# Side-chain changes in a minibinder against an ArsR family regulator

The starting design is a 94-residue minibinder modelled against a mostly helical surface of an ArsR family transcriptional regulator from Archaeoglobi. The target sequence may represent a single domain of that protein.

Target sequence: MAEKKERNREHHEKLFKASMSPIRRQIVAAIGIHGKSREELKNELNLTDFQLKFNLDWLIREGFVVEEDGKLKLTDDGIELLEAG

Starting design: MARRRNYGRFGRIMARIFNRFLRRVKENPIYPLYDWEEEMMLEDLEYFAEEASEKGSWDQLEDLVRDIAQEYKYMLGGIDPEAELLEALEEERN

Co-folded model of the target and the binder:
Amino acid sequence: MAEKKERNREHHEKLFKASMSPIRRQIVAAIGIHGKSREELKNELNLTDFQLKFNLDWLIREGFVVEEDGKLKLTDDGIELLEAG
Amino acid sequence: MARRRNYGRFGRIMARIFNRFLRRVKENPIYPLYDWEEEMMLEDLEYFAEEASEKGSWDQLEDLVRDIAQEYKYMLGGIDPEAELLEALEEERN
């Protein structure tokens, strides 16, 4: 019982944090289900170096994105954020 | 409230202006700030202060402040993050 309530609260907090930034939603959408390199994202999104760096670091820290084999890929939470948009 | 670190001059300035902004956001009755949001913004402050410490001019610092403001411009309810942060920055410059 407490486990289900705790997971819903954590899920709400993560989603709310991510939804506060249109830039984070744009990054998640650009990564998509197939993944992108940092260079590909920078070329697609017309973001300053800071905007991309800060928001990717945030998304990785909070569990929406992972970096594997030179590509950024969405976690399950990242896919959920993508679908909520 | 920034964590104690060996920030350069611009890093300390960033920490002060962002703490002022955070206080403004916390006082806003239209957009309630949960405890976890405040904690997140305090972590962001450390990130921003480190970035600011690397800047070599007031113009570069201002550019960073404008980029930072974009992260919060959708915290609506009568707060304009860019205006708040740039006003605080100008007060630090004078």

The binder's second and third helices form most of the interface. Its Tyr47, Phe48, Glu51, Leu64, Asp67 and Ile68 gather around target Phe50, while its Asp44, Tyr47, Phe48 and Glu71 lie against target Phe54. Salt bridges join binder Glu43 to target Arg61 and binder Glu51 to target Lys53. Elsewhere, binder Trp36 rests on target Glu13, Phe16 and Lys17, and binder Met40 meets target Lys17 and Trp58.

All structures and binding outcomes here are predictions, with no affinity measurements behind them. Each step alters the working design, meaning the best binder so far, and is judged against it.

## Step 1: Y31H and Y47N

With Y31H and Y47N, predicted binding is greatly reduced. Binder Tyr31 is a loop residue without a persistent target contact, whereas Tyr47, in helix 2, lies against target Phe50, Phe54 and Asp57 and hydrogen bonds to Lys53 and Asp57. The variant cannot be placed reliably on the target. Losing the large ring at position 47 is a plausible cause, but the histidine may also contribute. Neither change is kept.

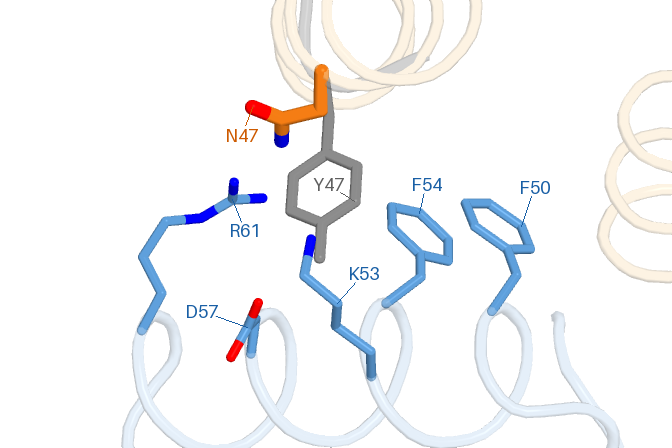
Y47N overlaid on the earlier pose, with the old side chain gray, the new one orange, and target Phe50, Lys53, Phe54, Asp57 and Arg61 blue. The close-ups each come from a single predicted structure, whose polar contacts are dashed; the text counts only contacts that most of the models share.

## Step 2: G77K

G77K leaves predicted binding essentially unchanged. Neither glycine nor lysine at this loop position holds a contact with the target. Salt bridges appear elsewhere, from binder Glu37 to target Lys17 and from binder Glu71 to target Arg24, but bring no evident benefit. Gly77 stays.

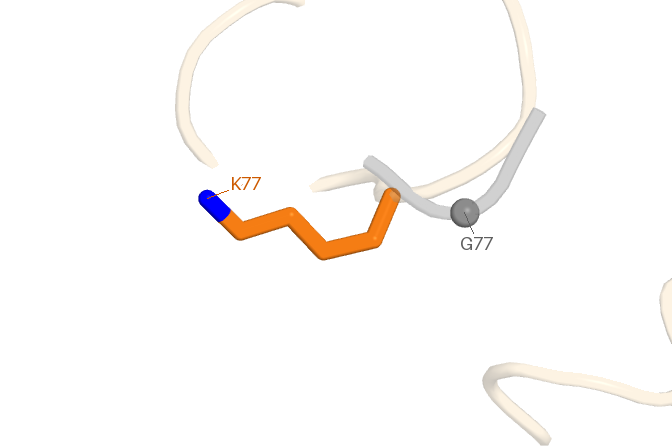
G77K, with the old binder overlaid on the new pose and no target residue near enough to draw.

## Step 3: E51K and E71D

The variant carrying E51K and E71D is expected to be a much weaker binder. In the working design, helix 2 residue Glu51 touches target Phe50 and pairs with Lys53, and helix 3 residue Glu71 touches target Phe54 and hydrogen bonds to Asn55. No dependable bound arrangement emerges after the changes. Lysine at position 51 would turn an attraction to target Lys53 into a repulsion, although this step alone cannot apportion the loss. The pair is discarded.

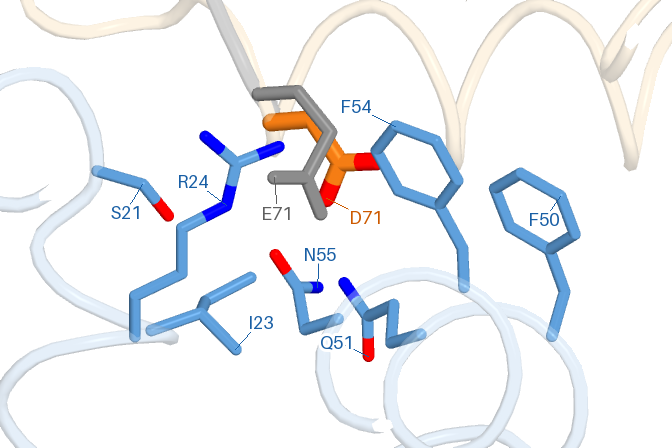
E71D overlaid on the earlier pose, with target residues including Arg24, Gln51, Phe54 and Asn55.

## Step 4: E37D and L64F

Computed binding goes down with E37D and L64F. Binder Glu37, in helix 2, originally leans on target Met20, and binder Leu64, in helix 3, on target Phe50. The shorter aspartate may lack reach, or the bulkier phenylalanine may crowd its surroundings, but the variant's placement is too uncertain to tell. The starting design remains the working design.

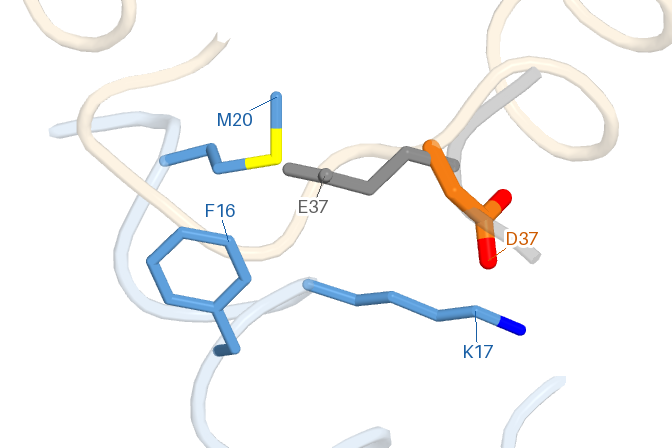
E37D overlaid on the earlier pose, beside target Phe16, Lys17 and Met20.

## Step 5: Y34W and F48M

Together, Y34W and F48M are expected to reduce affinity sharply. Binder Tyr34 occupies a loop with no lasting target contact, while Phe48, in helix 2, sits against target Phe50 and Phe54. The altered complex is not modelled with confidence. A flexible methionine may be a poor substitute for a flat ring among these aromatics, though an effect of the larger loop residue cannot be excluded. Both changes are dropped.

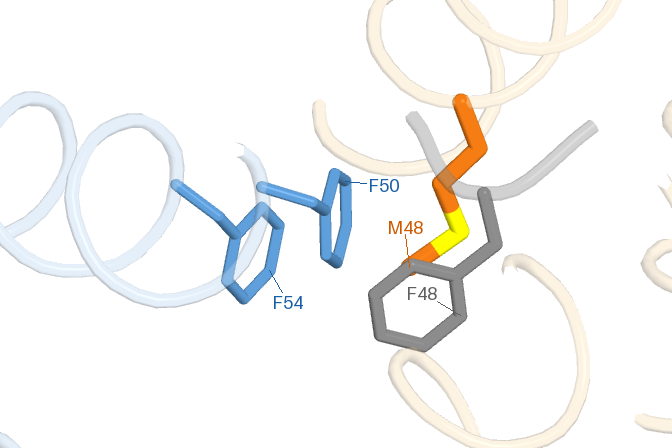
F48M with target Phe50 and Phe54.

## Step 6: W36N

Predicted binding is about the same after W36N. In helix 2, the tryptophan spans target Glu13, Phe16 and Lys17, of which asparagine reaches only Lys17. Binder Tyr74 meanwhile gains a contact with target Met20. The broad indole surface therefore seems dispensable here, but the change offers no advantage and is not adopted.

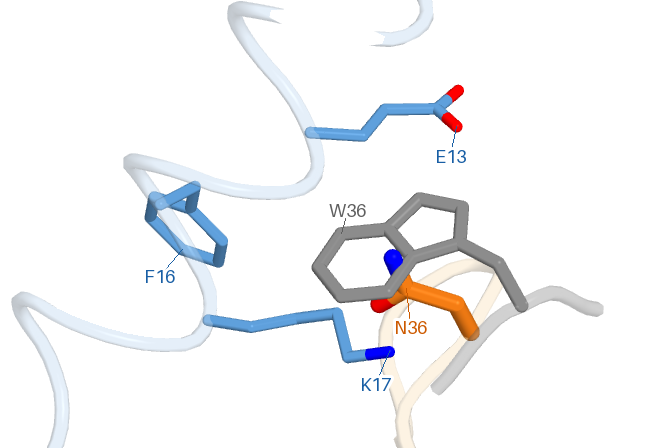
W36N with target Glu13, Phe16 and Lys17.

## Step 7: Y31F

Y31F makes no appreciable difference to computed binding. Neither ring at this binder loop position engages the target consistently, and the result suggests that the tyrosine hydroxyl contributes little. The working design keeps Tyr31.

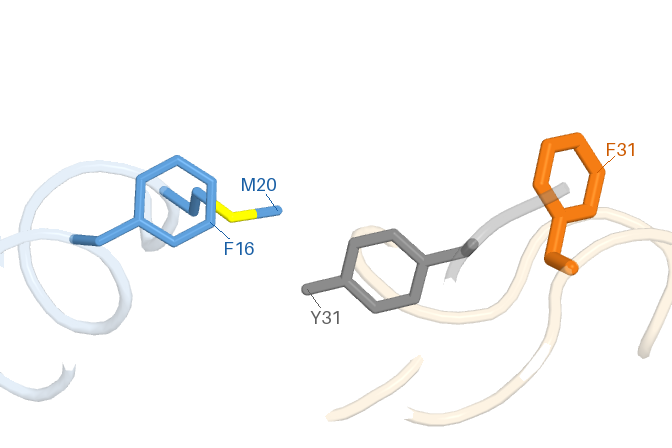
Y31F near target Phe16 and Met20.

## Step 8: M40G

With M40G, computed binding holds roughly level. The helix 2 methionine lies against target Lys17 and Trp58, and glycine gives up those contacts. Since even a residue that generally destabilizes helices is tolerated, methionine appears to gain little from this part of the target. The change is not carried forward.

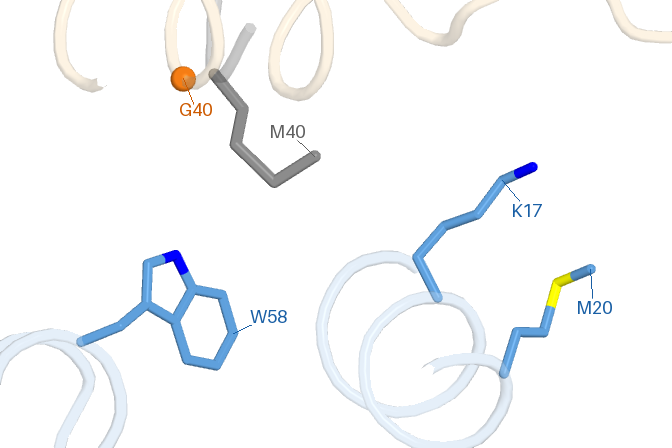
M40G with target Lys17, Met20 and Trp58.

## Step 9: Y74V

The Y74V variant is expected to bind about as well as the working design. Binder Tyr74 reaches from a loop to target Pro22, whereas the shorter valine finds no regular partner. That ring-to-proline contact is probably a minor one. Tyr74 is retained.

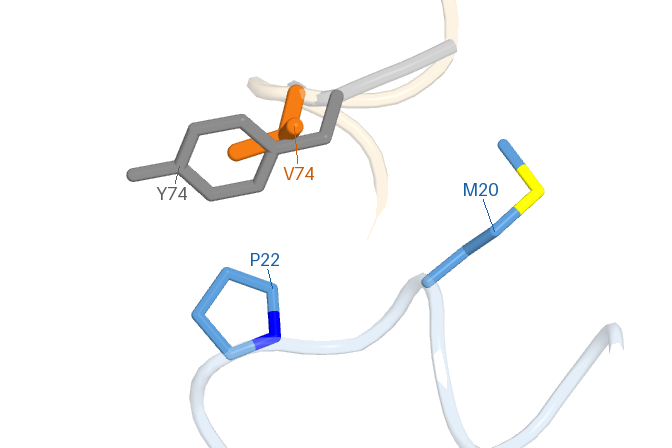
Y74V near target Met20 and Pro22.

## Step 10: E71D

On its own, E71D is expected to enhance affinity. Like the glutamate before it, the helix 3 aspartate touches target Phe54 and hydrogen bonds to Asn55. The differences lie elsewhere: binder Tyr34 now meets target Glu13 and Lys17, binder Trp36 reaches target Glu10, and binder Asp67 leaves target Phe50. A side chain shorter by one methylene may let the binder settle differently while preserving the hydrogen bond.

E71D enters the working design. The result also points to E51K, alone or through the combination, as the source of the loss in step 3.

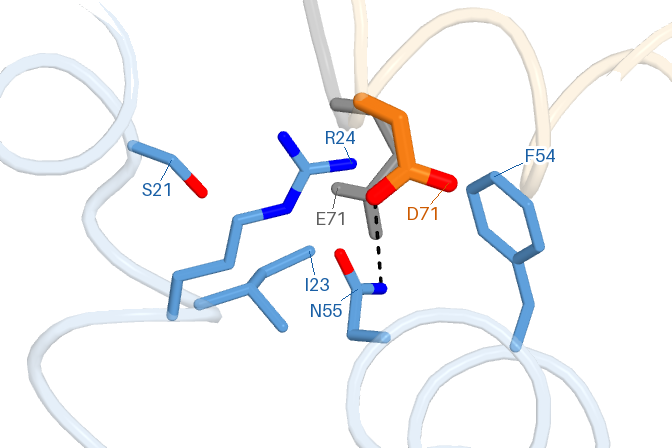
E71D with target Ser21, Ile23, Arg24, Phe54 and Asn55.

## Step 11: Y34I

Y34I is expected to give a weaker binder. The loop tyrosine now rests on target Glu13 and Lys17, but isoleucine only grazes Glu13. Binder Trp36 also loses its contact with target Glu10 and a hydrogen bond to Glu13, and binder Tyr47 loses its hydrogen bond to target Lys53. The shorter, branched side chain may fail to support this seating of the binder, and the change is set aside.

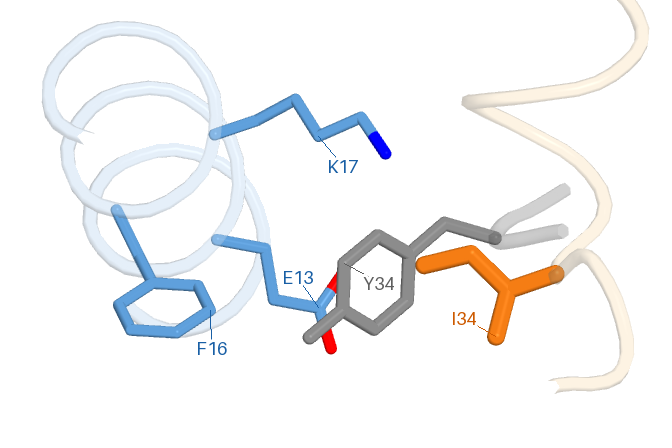
Y34I with target Glu13, Phe16 and Lys17.

## Step 12: D67S and M75R

When D67S and M75R are combined, computed binding falls steeply. Binder Asp67, in helix 3, hydrogen bonds to target Thr48 and lies against Thr48 and Gln51. Binder Met75, in a loop, makes a backbone hydrogen bond to target Lys17. The variant has no trustworthy docked position. Serine may be too short to replace the aspartate, or arginine may be repelled by target Lys17 and Arg24. Neither change is taken up.

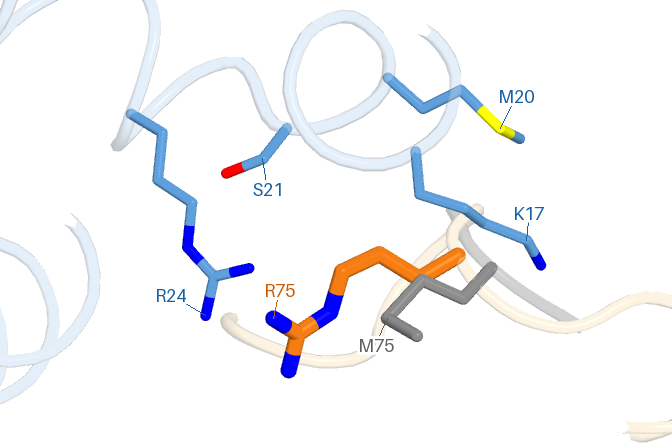
M75R overlaid on the earlier pose, near target Lys17, Met20, Ser21 and Arg24.

## Step 13: M40Y and K73D

With M40Y and K73D, predicted binding is greatly improved. Binder Met40 touches only target Trp58 in the working design, whereas Tyr40 lies against Lys17, Trp58 and Glu62 and hydrogen bonds to Glu62. Loop position 73 has no stable target contact as either lysine or aspartate. Binder Trp36 trades target Glu10 for Phe16, binder Tyr74 gains a hydrogen bond to target Lys17, and binder Tyr34 lets go of target Glu13 and Lys17.

The tyrosine offers the more direct explanation, supplying both a ring for packing and a hydroxyl for the carboxylate. However, the charge reversal at position 73 could act at a distance or through the loop's shape, and the two are not tested separately. Both join the working design.

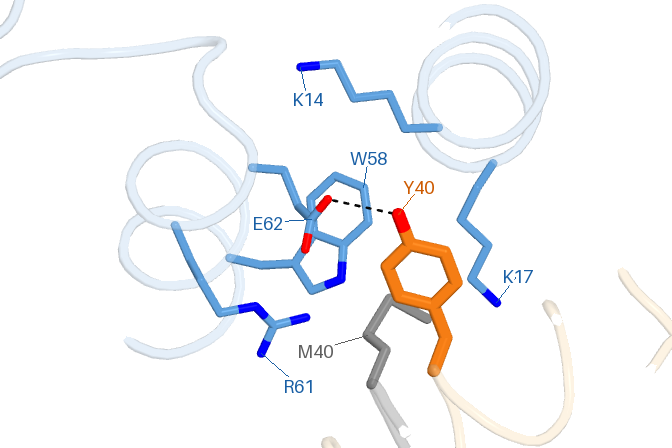
M40Y with target Lys14, Lys17, Trp58, Arg61 and Glu62.

## Step 14: Y40Q and E43N

Y40Q and E43N, both in helix 2, are expected to reduce affinity substantially. Binder Gln40 still touches target Trp58 and hydrogen bonds to Trp58 and Glu62, but lacks the tyrosine's packing against Lys17 and Glu62. Binder Asn43 forfeits the salt bridge to target Arg61, while also removing a negative charge close to target Glu62.

Binder Trp36 shifts from target Phe16 to Glu10 and Lys14, binder Tyr34 returns to target Glu13, and binder Tyr74 loses its bond to target Lys17. The new contacts apparently cannot make up for the missing ring, the missing salt bridge, or both. The pair is rejected.

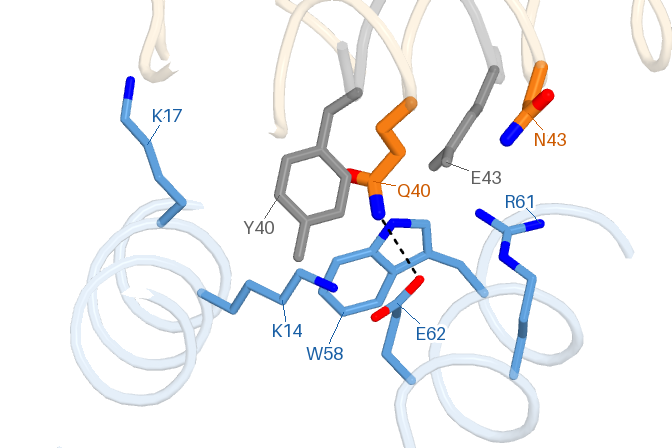
Y40Q and E43N with target Lys14, Lys17, Trp58, Arg61 and Glu62.

## Step 15: F48Q

F48Q sends computed binding sharply down. The binder's phenylalanine nestles against target Phe50 and Phe54, and with glutamine no convincing complex is obtained. Because this change is made alone, it implicates position 48 directly. Together with step 5, it suggests that this patch prefers an aromatic partner. Phe48 stays.

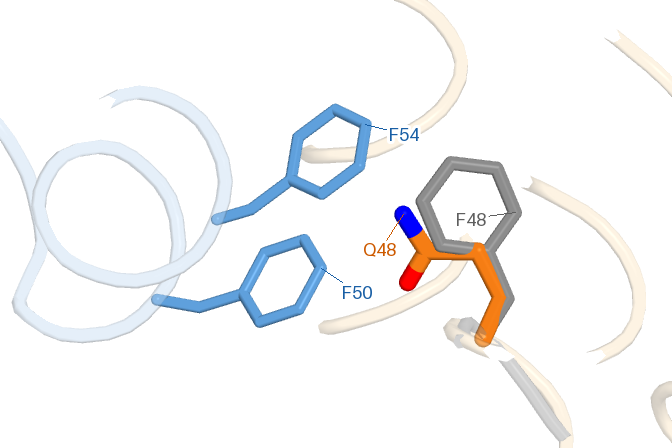
F48Q overlaid on the earlier pose, beside target Phe50 and Phe54.

## Step 16: Y31V

The Y31V variant is expected to be a far weaker binder. Binder Tyr31 merely brushes target Met20, yet valine leaves the binding mode unresolved, so the contacts do not explain the result. Since phenylalanine is tolerated in step 7, a large six-membered ring may help to shape the binder's own loop. The working design is unaltered.

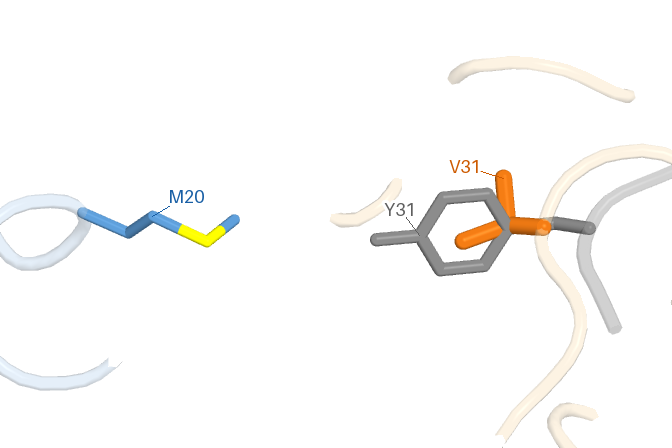
Y31V overlaid on the earlier pose, near target Met20.

## Step 17: Y47H

Predicted binding is strongly reduced by Y47H. Binder Tyr47 covers target Phe50, Phe54 and Asp57 and hydrogen bonds to Asp57, while the histidine variant cannot be positioned with any certainty. Although aromatic, histidine is smaller and more polar, and probably cannot provide the same packing and reach. The same reasoning would apply to the asparagine of step 1. Tyr47 is kept.

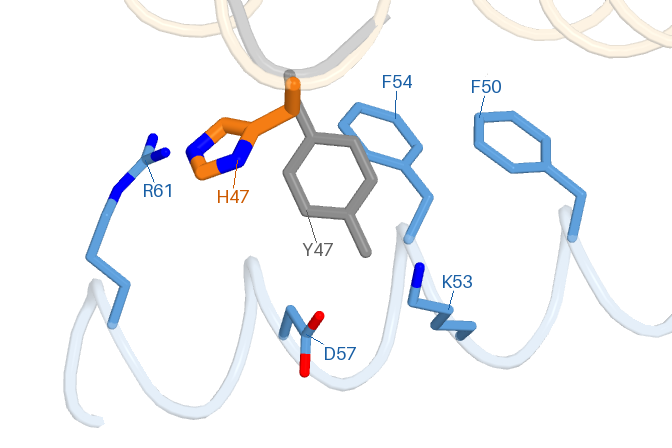
Y47H overlaid on the earlier pose, with target Phe50, Lys53, Phe54, Asp57 and Arg61.

## Step 18: Y40W and Y74F

Pairing Y40W with Y74F brings a large drop in computed binding. Each change removes a hydroxyl from a hydrogen-bonding residue: binder Tyr40 bonds to target Glu62, and binder Tyr74 bonds to target Lys17 while resting on Met20. The model yields no reliable new contacts. Tryptophan may fit poorly beside target Trp58, or position 74 may matter more now than when it accepts valine in step 9. Neither change is retained.

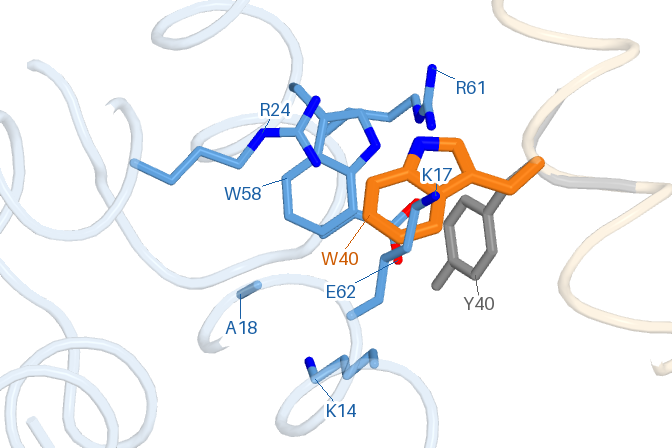
Y40W overlaid on the earlier pose, with target residues including Lys17, Trp58, Arg61 and Glu62.

## The design with M40Y, E71D and K73D

The best design overall is the working design from step 13, carrying M40Y, E71D and K73D. It is expected to be a much stronger binder than the starting design, and its interface is modelled with confidence.

Final design: MARRRNYGRFGRIMARIFNRFLRRVKENPIYPLYDWEEEYMLEDLEYFAEEASEKGSWDQLEDLVRDIAQDYDYMLGGIDPEAELLEALEEERN

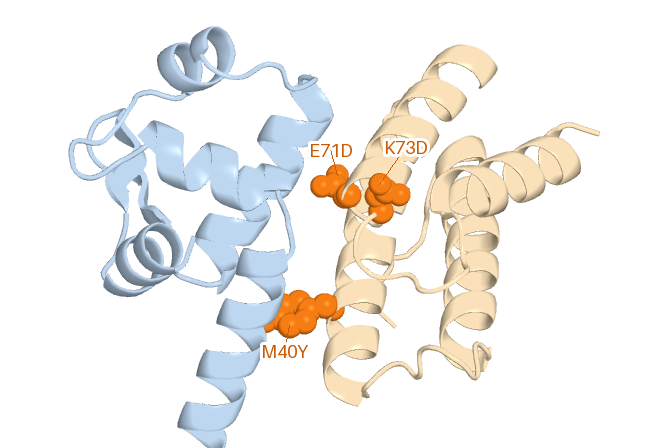
The whole final complex, with the target pale blue, the binder pale orange, and the side chains from M40Y, E71D and K73D as orange spheres.

## What the target wants from a binder

The predictions favor large aromatic side chains against target Phe50 and Phe54: tyrosine at binder position 47, which also bonds to target Asp57, and phenylalanine at 48. Binder Leu64 and Ile68 complete this nonpolar cluster. Around it, the favored design places acidic residues, with Glu43 facing target Arg61, Glu51 facing target Lys53 and Asp67 facing target Thr48, although these three are altered only in paired changes. At binder position 71, beside target Asn55, aspartate is preferred to glutamate.

Tyrosine at binder position 40, in the company of Asp73, is favored for the site formed by target Lys17, Trp58 and Glu62. Binder positions 36, 74 and 77 each tolerate the single change tried in the starting design.

The predictions argue against smaller, more polar residues at binder positions 47 and 48 and, less directly, against a positive charge at 51. Glutamine and tryptophan at 40 fare poorly in the pairs tested. Replacing the binder's loop rings with branched aliphatic residues, as in Y31V and Y34I, is also best avoided, even where the ring makes little contact with the target.